# A Helical Binder Surface for Prefoldin Subunit 1

The target is prefoldin subunit 1 from Micromonas, part of a chaperone that passes unfolded proteins to a chaperonin. Its binding site poses a mixed chemical problem. Two long helices present lysines and arginines beside isoleucines, leucines and a tyrosine, and the chain's flexible C-terminal end lies close by. A binder must answer the positive charges and also cover the greasy ground between them. All structures and binding outcomes described here are calculated; none is measured.

Target sequence: MAASEESDAMKQFKELQSKYIETTQRNKRLKDIVLKSKQDIHRAALTGTELSNLPEDIPCYEPVGRSFIREPVATIMSKLQDTVKKAGEEIEKAEGQSVHLQKVLNETETNIRELLAANPGLQEELMKNGYVQ

Starting binder sequence: MLEQALERAEELLDYLEKNGGDSEDNKEKIEIARENVEAAKEALESADEGDEDAAIEIMIRLIIANYALNEVADDQ

In silico complex, binder last:
């Protein structure tokens, strides 16, 4: 069974590879959160601008499921402000996590590069197992 | 030989881009693979003969890409 047994370098490589992919996926999802949150802020700003131009007593309606509820303009403006605040907080959190994940990605890539450089047999093993064919 | 491995990875990438399903996880993995295939191609274009650093770069990019693509293929 010696021909089928993985080297320690190959096991370590697979661990680093899995970490790289997983961390990259997490970082992409955080960037999507930032994009969606920025879109929420943009939409809220447009809506707030339109409402600020309306008379205070104009009836406004807000969706609740498939229906609408009449709301004072001031209440709708307050909800828009809450939306902007929460989206901003989410952006700050996601960007901080993304900075950290980028550092982890850089470290993981460096570890992969060093592992390959230190283990010439690993390159041959990777070719044999179809990772570089 | 790295050129042949790059061609195979790009063929698998092209196939899975069309046939890899609608899973968001698989779409993310395909995108990761594309980024790394393109990085490998750029490293190959910039390499002179005997450039060991470029060969290592190409190897790393191909391995990342193939790992991601194999996960998508196994999910099918």

The binder is a three-helix miniprotein. In the starting model, acidic side chains on its helix 2 face the target's Lys28 and Arg29. Helix 3 lies along both target helices, and helix 1 reaches the C-terminal end. Each trial alters the working design, the best version so far.

## Helix 2 beside Lys28 and Arg29

The first trial combines isoleucine 32 to leucine, glutamate 35 to leucine and alanine 68 to glycine. Ile32 rests against the target's Ile21, Thr24 and Lys28, Glu35 forms a salt bridge with Lys28, and Ala68, on helix 3, only grazes Ile21. The triple change appears strongly detrimental to predicted binding, and the working design stands. The model gives no reliable placement for the new side chains. Leucine 35 cannot pair with the charge of Lys28, a possible cause, but the three effects cannot be separated.

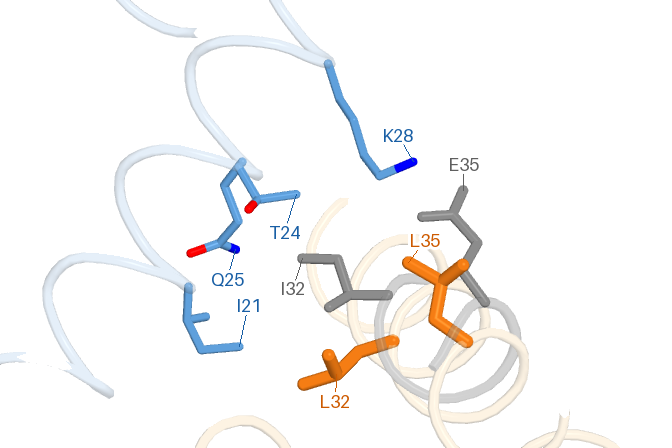
Isoleucine 32 to leucine and glutamate 35 to leucine, laid onto the earlier design's pose near target Ile21, Thr24, Gln25 and Lys28; old side chains are gray, new ones orange and target residues blue. These views use one predicted model apiece and draw its polar contacts as dashes; the text follows the consensus of the predictions, so the two can differ.

The next trial joins glutamine 4 to glutamate, glutamate 28 to serine and glutamate 57 to leucine. Gln4 has no lasting target contact. Glu28 hydrogen-bonds to the target's Gln25 and pairs with Arg29, while Glu57 pairs with Arg113 but sits near the like-charged Glu109. In simulations of the complex, the variant is predicted to bind less favorably than the working design, which is kept. Its contacts cannot be read with confidence. The loss of two acids that face arginines may contribute.

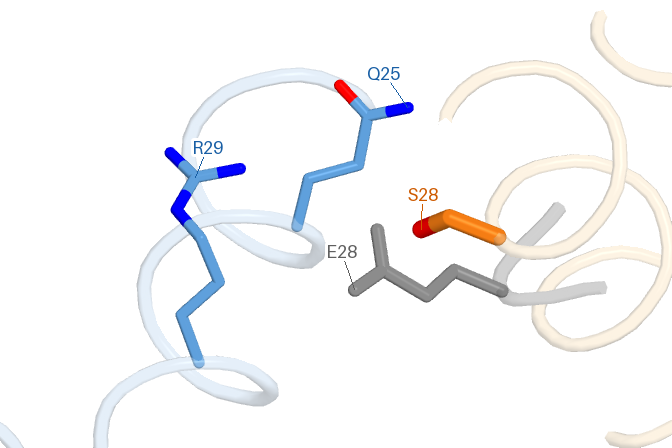
Glutamate 28 to serine, with target Gln25 and Arg29.

## From the C-terminal end to Arg113

Arginine 8 to histidine is tested alone on helix 1, where Arg8 lies against the target's Gln133. Predicted target affinity versus the working design is similar, so the change is not adopted. His8 hydrogen-bonds to Gln133, while the salt bridge from Asp25 to Arg29 and some contacts of Glu28 and Ile60 disappear. One polar partner for Gln133 seems to serve about as well as another.

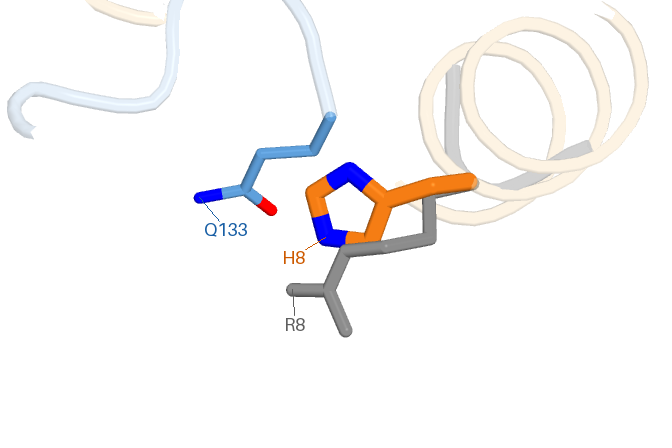
Arginine 8 to histidine, with target Gln133.

Aspartate 25 to glutamate, glutamate 57 to lysine and isoleucine 60 to arginine are then made together. Asp25 bonds to the target's Gln25 and Arg29, Glu57 pairs with Arg113, and Ile60 covers Ile112, Arg113 and Leu116. With these changes, the binder's predicted hold on the target loosens, and they are dropped. No dependable contacts emerge. Two new positive charges near Arg113 would be expected to repel it, though the trial does not isolate either.

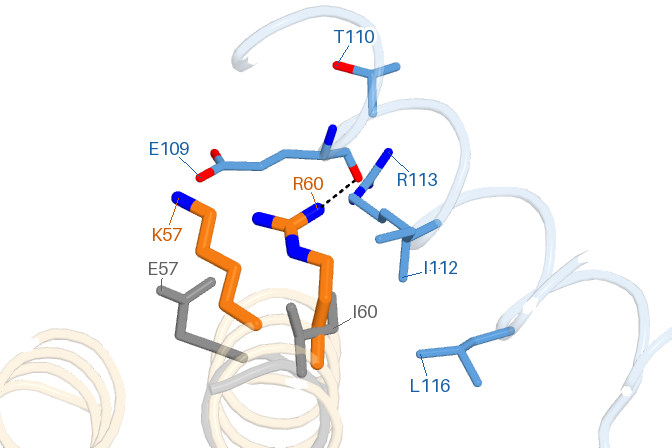
Isoleucine 60 to arginine and glutamate 57 to lysine, with target Glu109, Thr110, Ile112, Arg113 and Leu116.

## Helix 3 over Gln17, Tyr20 and Ile21

This trial brings isoleucine 64 to methionine, tyrosine 67 to leucine and glutamate 71 to arginine. Ile64 touches the target's Tyr20, Tyr67 covers Gln17 and Ile21, and Glu71 has no steady partner. The variant is dropped: it is predicted to bind the target much worse, and the working design remains. The new side chains have no trustworthy positions. Leucine 67 loses the polar hydroxyl that tyrosine can offer near Gln17, one possible factor among three changes.

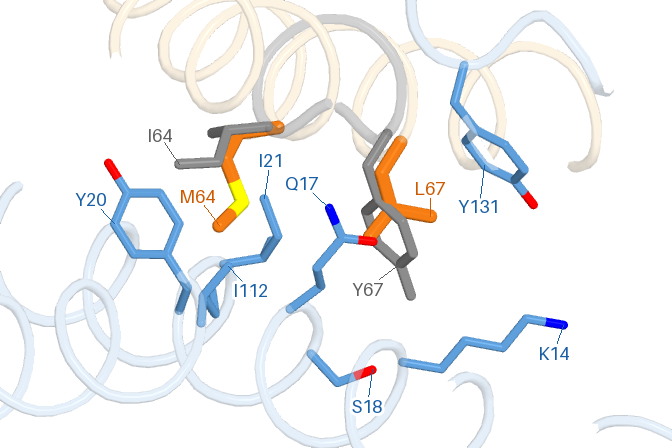
Tyrosine 67 to leucine and isoleucine 64 to methionine, with target Lys14, Gln17, Ser18, Tyr20, Ile21, Ile112 and Tyr131.

Glutamine 4 to phenylalanine, alanine 5 to proline and tyrosine 67 to lysine follow as a set. Gln4 is without a steady contact, Ala5 meets the target's Val132 and Gln133, and Tyr67 covers Gln17 and Ile21. Judged against the working design, the variant's predicted hold is firmer, and all three changes are carried forward. Pro5 and Lys67 keep the contacts of the residues they replace, and Phe4 comes only marginally near Gln133. Elsewhere, Leu2 gains Met127 and Leu62 gains Val132, while Glu31 loses some of its contact with Lys28. These modest shifts do not settle which change matters.

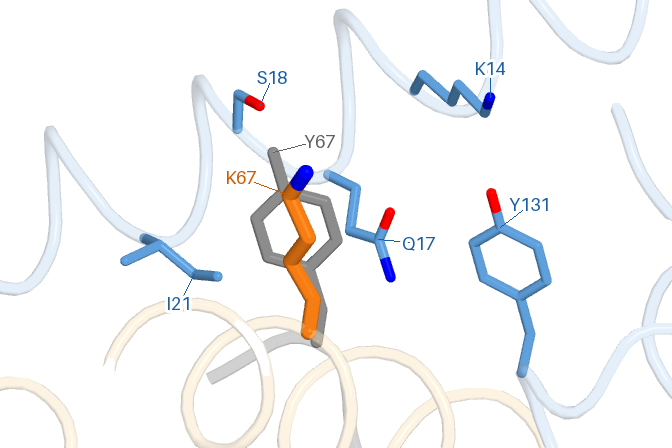
Tyrosine 67 to lysine, with target Lys14, Gln17, Ser18, Ile21 and Tyr131.

## Lys28 and the acids around it

Leucine 2 to lysine, isoleucine 32 to threonine and glutamate 35 to phenylalanine are combined next. Leu2 touches the target's Met127, Ile32 lies on Thr24 and Lys28, and Glu35 pairs with Lys28. The set appears strongly detrimental to predicted binding and is not kept. The model leaves the new contacts unresolved. Phenylalanine cannot replace the negative charge at 35, which may be part of the loss.

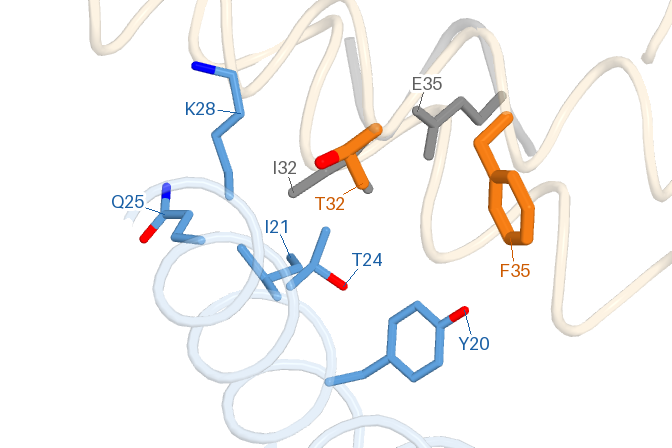
Isoleucine 32 to threonine and glutamate 35 to phenylalanine, with target Tyr20, Ile21, Thr24, Gln25 and Lys28.

Glutamate 31 to tyrosine is a single change on helix 2, where Glu31 forms a salt bridge with the target's Lys28. In simulations of the complex, the variant is predicted to bind less favorably than the working design, which is retained. Tyr31 still lies against Lys28, but its own salt bridge is gone, and so is that of Glu35. Contact with an uncharged ring probably does not make up for the lost charge pairing.

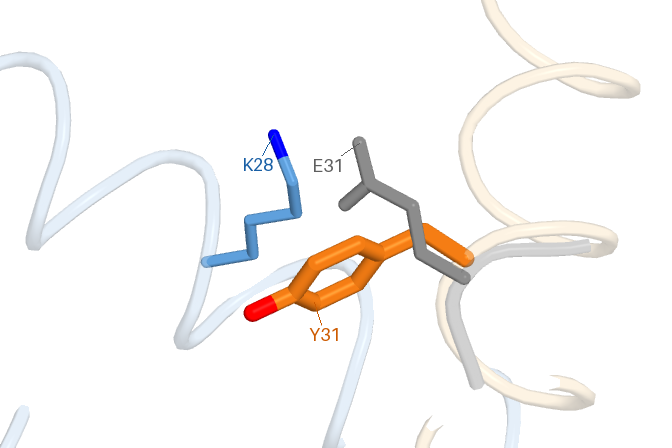
Glutamate 31 to tyrosine, with target Lys28.

Arginine 8 to glutamine, glutamate 35 to tyrosine and alanine 68 to serine come as a group. Arg8 touches the target's Gln133, Glu35 pairs with Lys28, and Ala68 lies at the margin of Ile21. Predicted target affinity versus the working design is far lower, and the group is set aside. No reliable arrangement is available for the new residues. Tyrosine 35 again removes an acid facing Lys28, a plausible but unisolated cause.

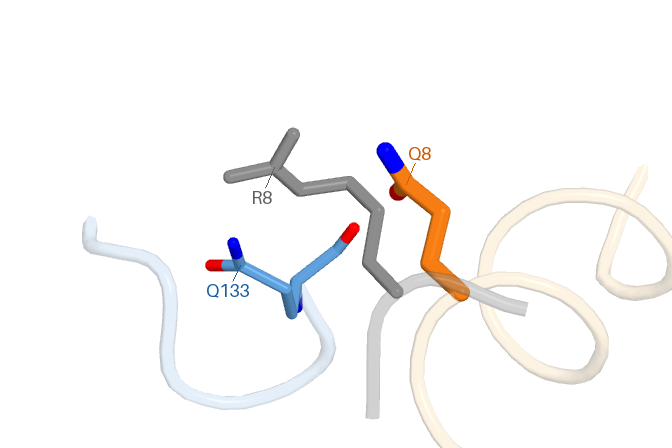
Arginine 8 to glutamine, with target Gln133.

## Helix 3 along the hydrophobic strip

Methionine 59 to tyrosine, isoleucine 60 to valine and leucine 62 to phenylalanine are tried together. Met59 touches the target's Gln123, Ile60 covers Ile112, Arg113 and Leu116, and Leu62 meets Val132. With these changes, the predicted hold on the target loosens greatly, and the working design stays. The contacts remain uncertain. Altering the size of three neighbouring side chains at once may spoil their fit.

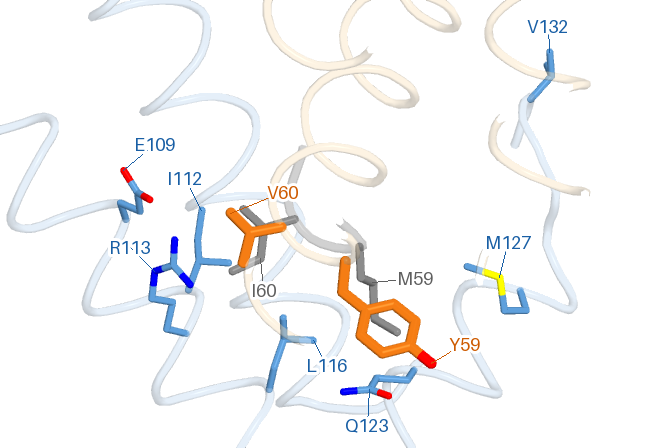
Methionine 59 to tyrosine and isoleucine 60 to valine, with target Glu109, Ile112, Arg113, Leu116, Gln123, Met127 and Val132.

Leucine 2 to isoleucine, alanine 9 to valine and glutamate 57 to glutamine form another set. Leu2 touches the target's Met127, Ala9 lightly meets Gln133, and Glu57 pairs with Arg113 while crowding Glu109. The variant brings no gain and no loss in predicted binding, so it is not adopted. Ile2 and Val9 hold no steady contact, but Gln57 hydrogen-bonds to both Glu109 and Arg113. Relief from the like charge of Glu109 may offset the lost salt bridge.

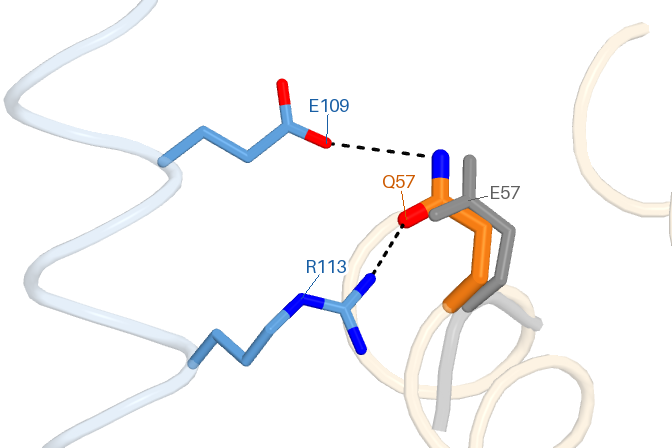
Glutamate 57 to glutamine, with target Glu109 and Arg113.

## The C-terminal end and helix 3

Asparagine 66 to glutamate removes a side chain that hydrogen-bonds to the backbone of the target's Tyr131. Judged against the working design, the variant's predicted hold is neither firmer nor looser, and Asn66 stays. Glu66 finds no lasting partner, and Pro5, Arg8 and Leu62 each lose a contact at the C-terminal end. These contacts seem to add little to the predicted affinity.

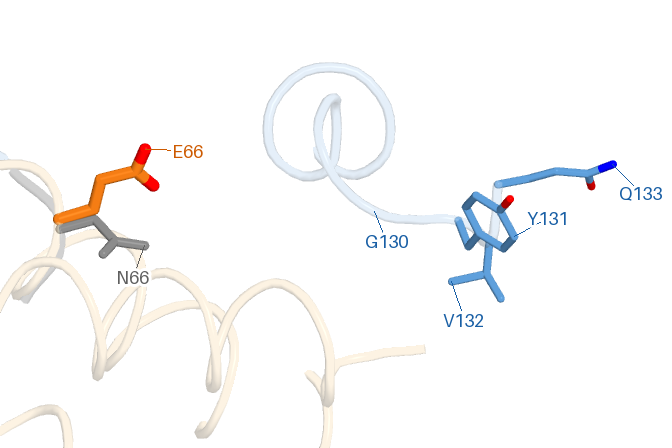
Asparagine 66 to glutamate, with target Gly130, Tyr131, Val132 and Gln133.

Lysine 67 to leucine is tested alone, at the place where Lys67 lies over the target's Gln17 and Ile21. The change appears strongly detrimental to predicted binding, and Lys67 is kept. The new contacts cannot be assigned. Leucine has no polar group to offer beside Gln17, unlike either lysine or tyrosine, which may explain the loss.

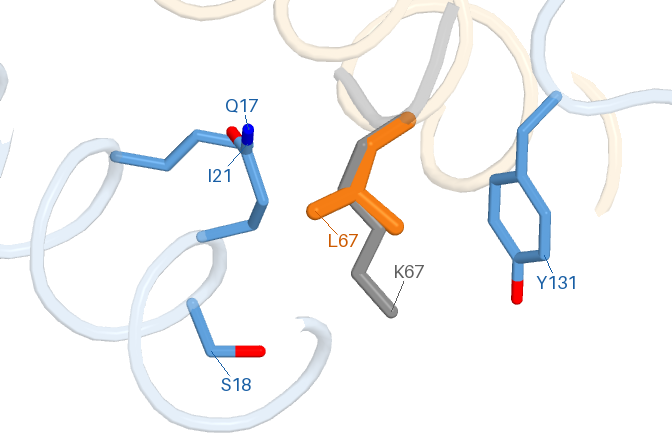
Lysine 67 to leucine, with target Gln17, Ser18, Ile21 and Tyr131.

Leucine 6 to methionine alters a helix 1 residue that scarcely reaches the target's Gln133. In simulations of the complex, the variant is predicted to bind as favorably as the working design, and Leu6 is retained. Met6 has no steady contact, and Leu2 and Leu62 lose Met127 and Val132. A position this marginal probably has little influence.

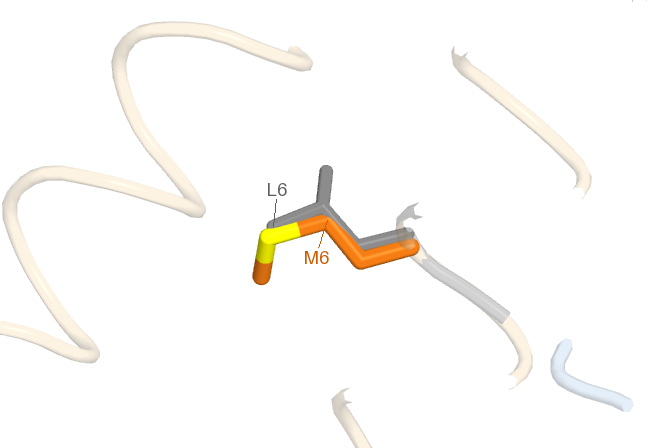
Leucine 6 to methionine, with no target residue close enough to be drawn.

## The middle of helix 3

Isoleucine 63 to glycine removes a whole side chain from a residue that touches the target's Phe13, Gln17, Tyr131 and Val132 and whose backbone hydrogen-bonds to Gln17. Predicted target affinity versus the working design is far higher, and glycine 63 is carried forward. The backbone bond to Gln17 survives. Ile56 now reaches Arg113 and Leu116, and Ala68 rests on Ile21, although Pro5, Arg8 and Ile60 each give up a contact. Removing the bulk may let its neighbours approach more closely.

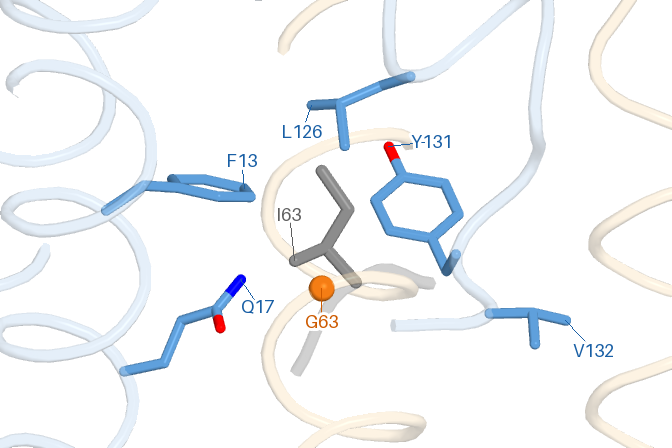
Isoleucine 63 to glycine, with target Phe13, Gln17, Leu126, Tyr131 and Val132.

Isoleucine 64 to leucine acts one position along, where Ile64 touches the target's Tyr20. With this change, the predicted hold on the target is unchanged, and Ile64 stays. Leu64 keeps Tyr20 and adds Gln17, Lys67 gains Ser18, and Ala68 loses Ile21. The two side chains are equally greasy and similar in size, which fits the even result.

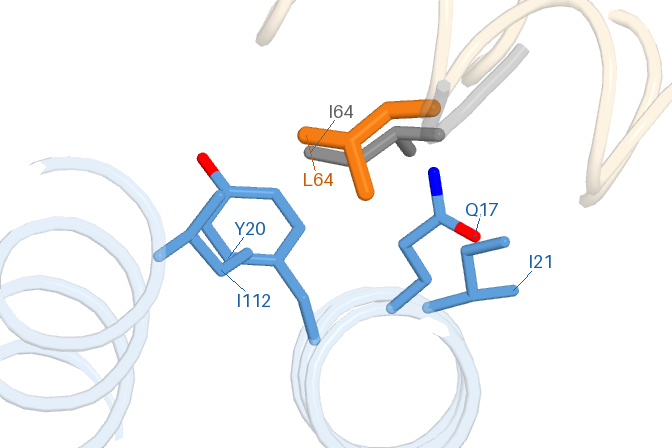
Isoleucine 64 to leucine, with target Gln17, Tyr20, Ile21 and Ile112.

Glutamate 57 to aspartate shortens the acid that pairs with the target's Arg113 and lies near Glu109. The variant shows no gain and no loss in predicted binding, so Glu57 remains. Asp57 keeps the salt bridge and is no longer close to Glu109, while small gains and losses appear among its neighbours. Preserving the negative charge likely preserves the main interaction.

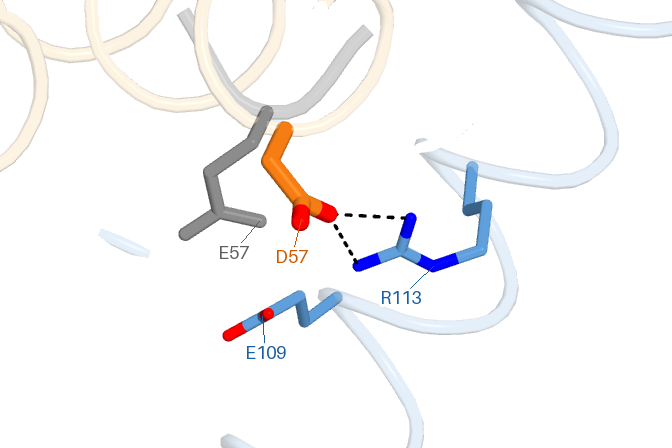
Glutamate 57 to aspartate, with target Glu109 and Arg113.

Arginine 8 to asparagine, methionine 59 to glutamine and isoleucine 60 to leucine are made together. Arg8 only brushes the target's Asn129, Met59 touches Gln123 and Met127, and Ile60 lies on Ile112 and Arg113. Judged against the working design, the variant's predicted hold is neither firmer nor looser, and none of the three is adopted. Asn8 has no steady contact, Gln59 touches Leu116 and Gln123, and Leu60 keeps both partners of Ile60. The largely conserved contacts on helix 3 are consistent with this result.

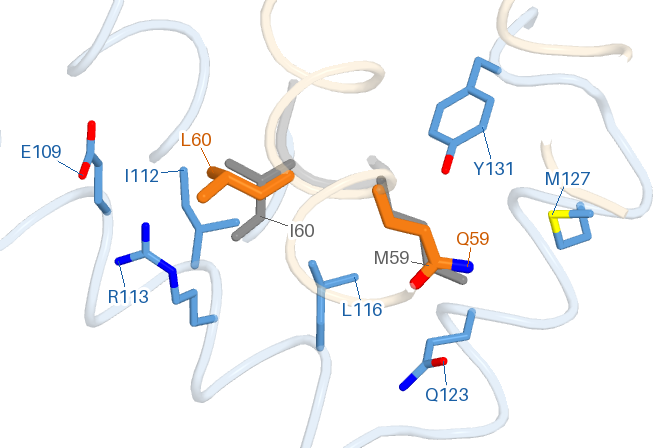
Methionine 59 to glutamine and isoleucine 60 to leucine, with target Glu109, Ile112, Arg113, Leu116, Gln123, Met127 and Tyr131.

## The final design

The best design overall carries phenylalanine 4, proline 5, glycine 63 and lysine 67. It is predicted to bind far better than the starting design, and its modelled interface is well defined.

Final binder sequence: MLEFPLERAEELLDYLEKNGGDSEDNKEKIEIARENVEAAKEALESADEGDEDAAIEIMIRLGIANKALNEVADDQ

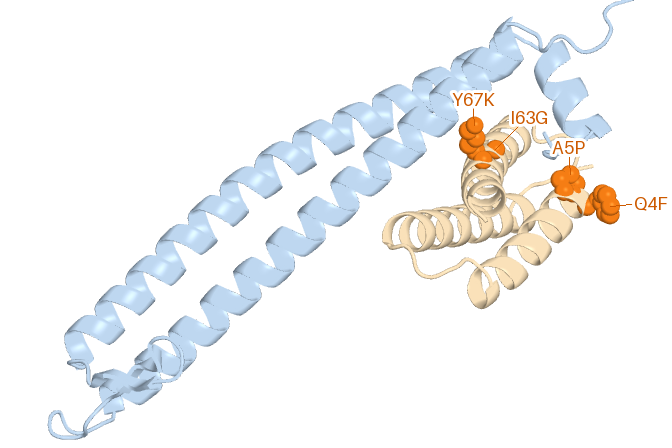
The whole final complex, with the target in pale blue, the binder in pale orange and the side chains that differ from the start as orange spheres.

## What this target wants from a binder

The predictions favor an acidic helix 2 facing the target's Lys28 and Arg29. Glu31 has the clearest support, since tyrosine there weakens predicted binding on its own. Every uncharged replacement of Glu35 falls in a much weaker group, but always with other changes. Asp25 and Glu28 make matching contacts with Gln25 and Arg29, though their separate worth is untested.

On helix 3, position 57 should be able to engage Arg113. Aspartate holds level alone and glutamine does so within a set, while leucine and lysine appear only in weaker combinations. Positions 60 and 64 suit medium-sized greasy side chains, and leucine is tolerated at both, at 60 only as part of a set. Position 67 favors a side chain that covers Ile21 yet has a polar group, as lysine and tyrosine do; leucine is best avoided. Position 63 favors glycine over isoleucine, a reminder that filling more space is not always better.

Helix 1 and Asn66 look more forgiving: single changes at 6, 8 and 66 leave predicted binding level. Design effort is therefore better spent on charge pairing along helix 2 and close fit along helix 3 than on the target's C-terminal end.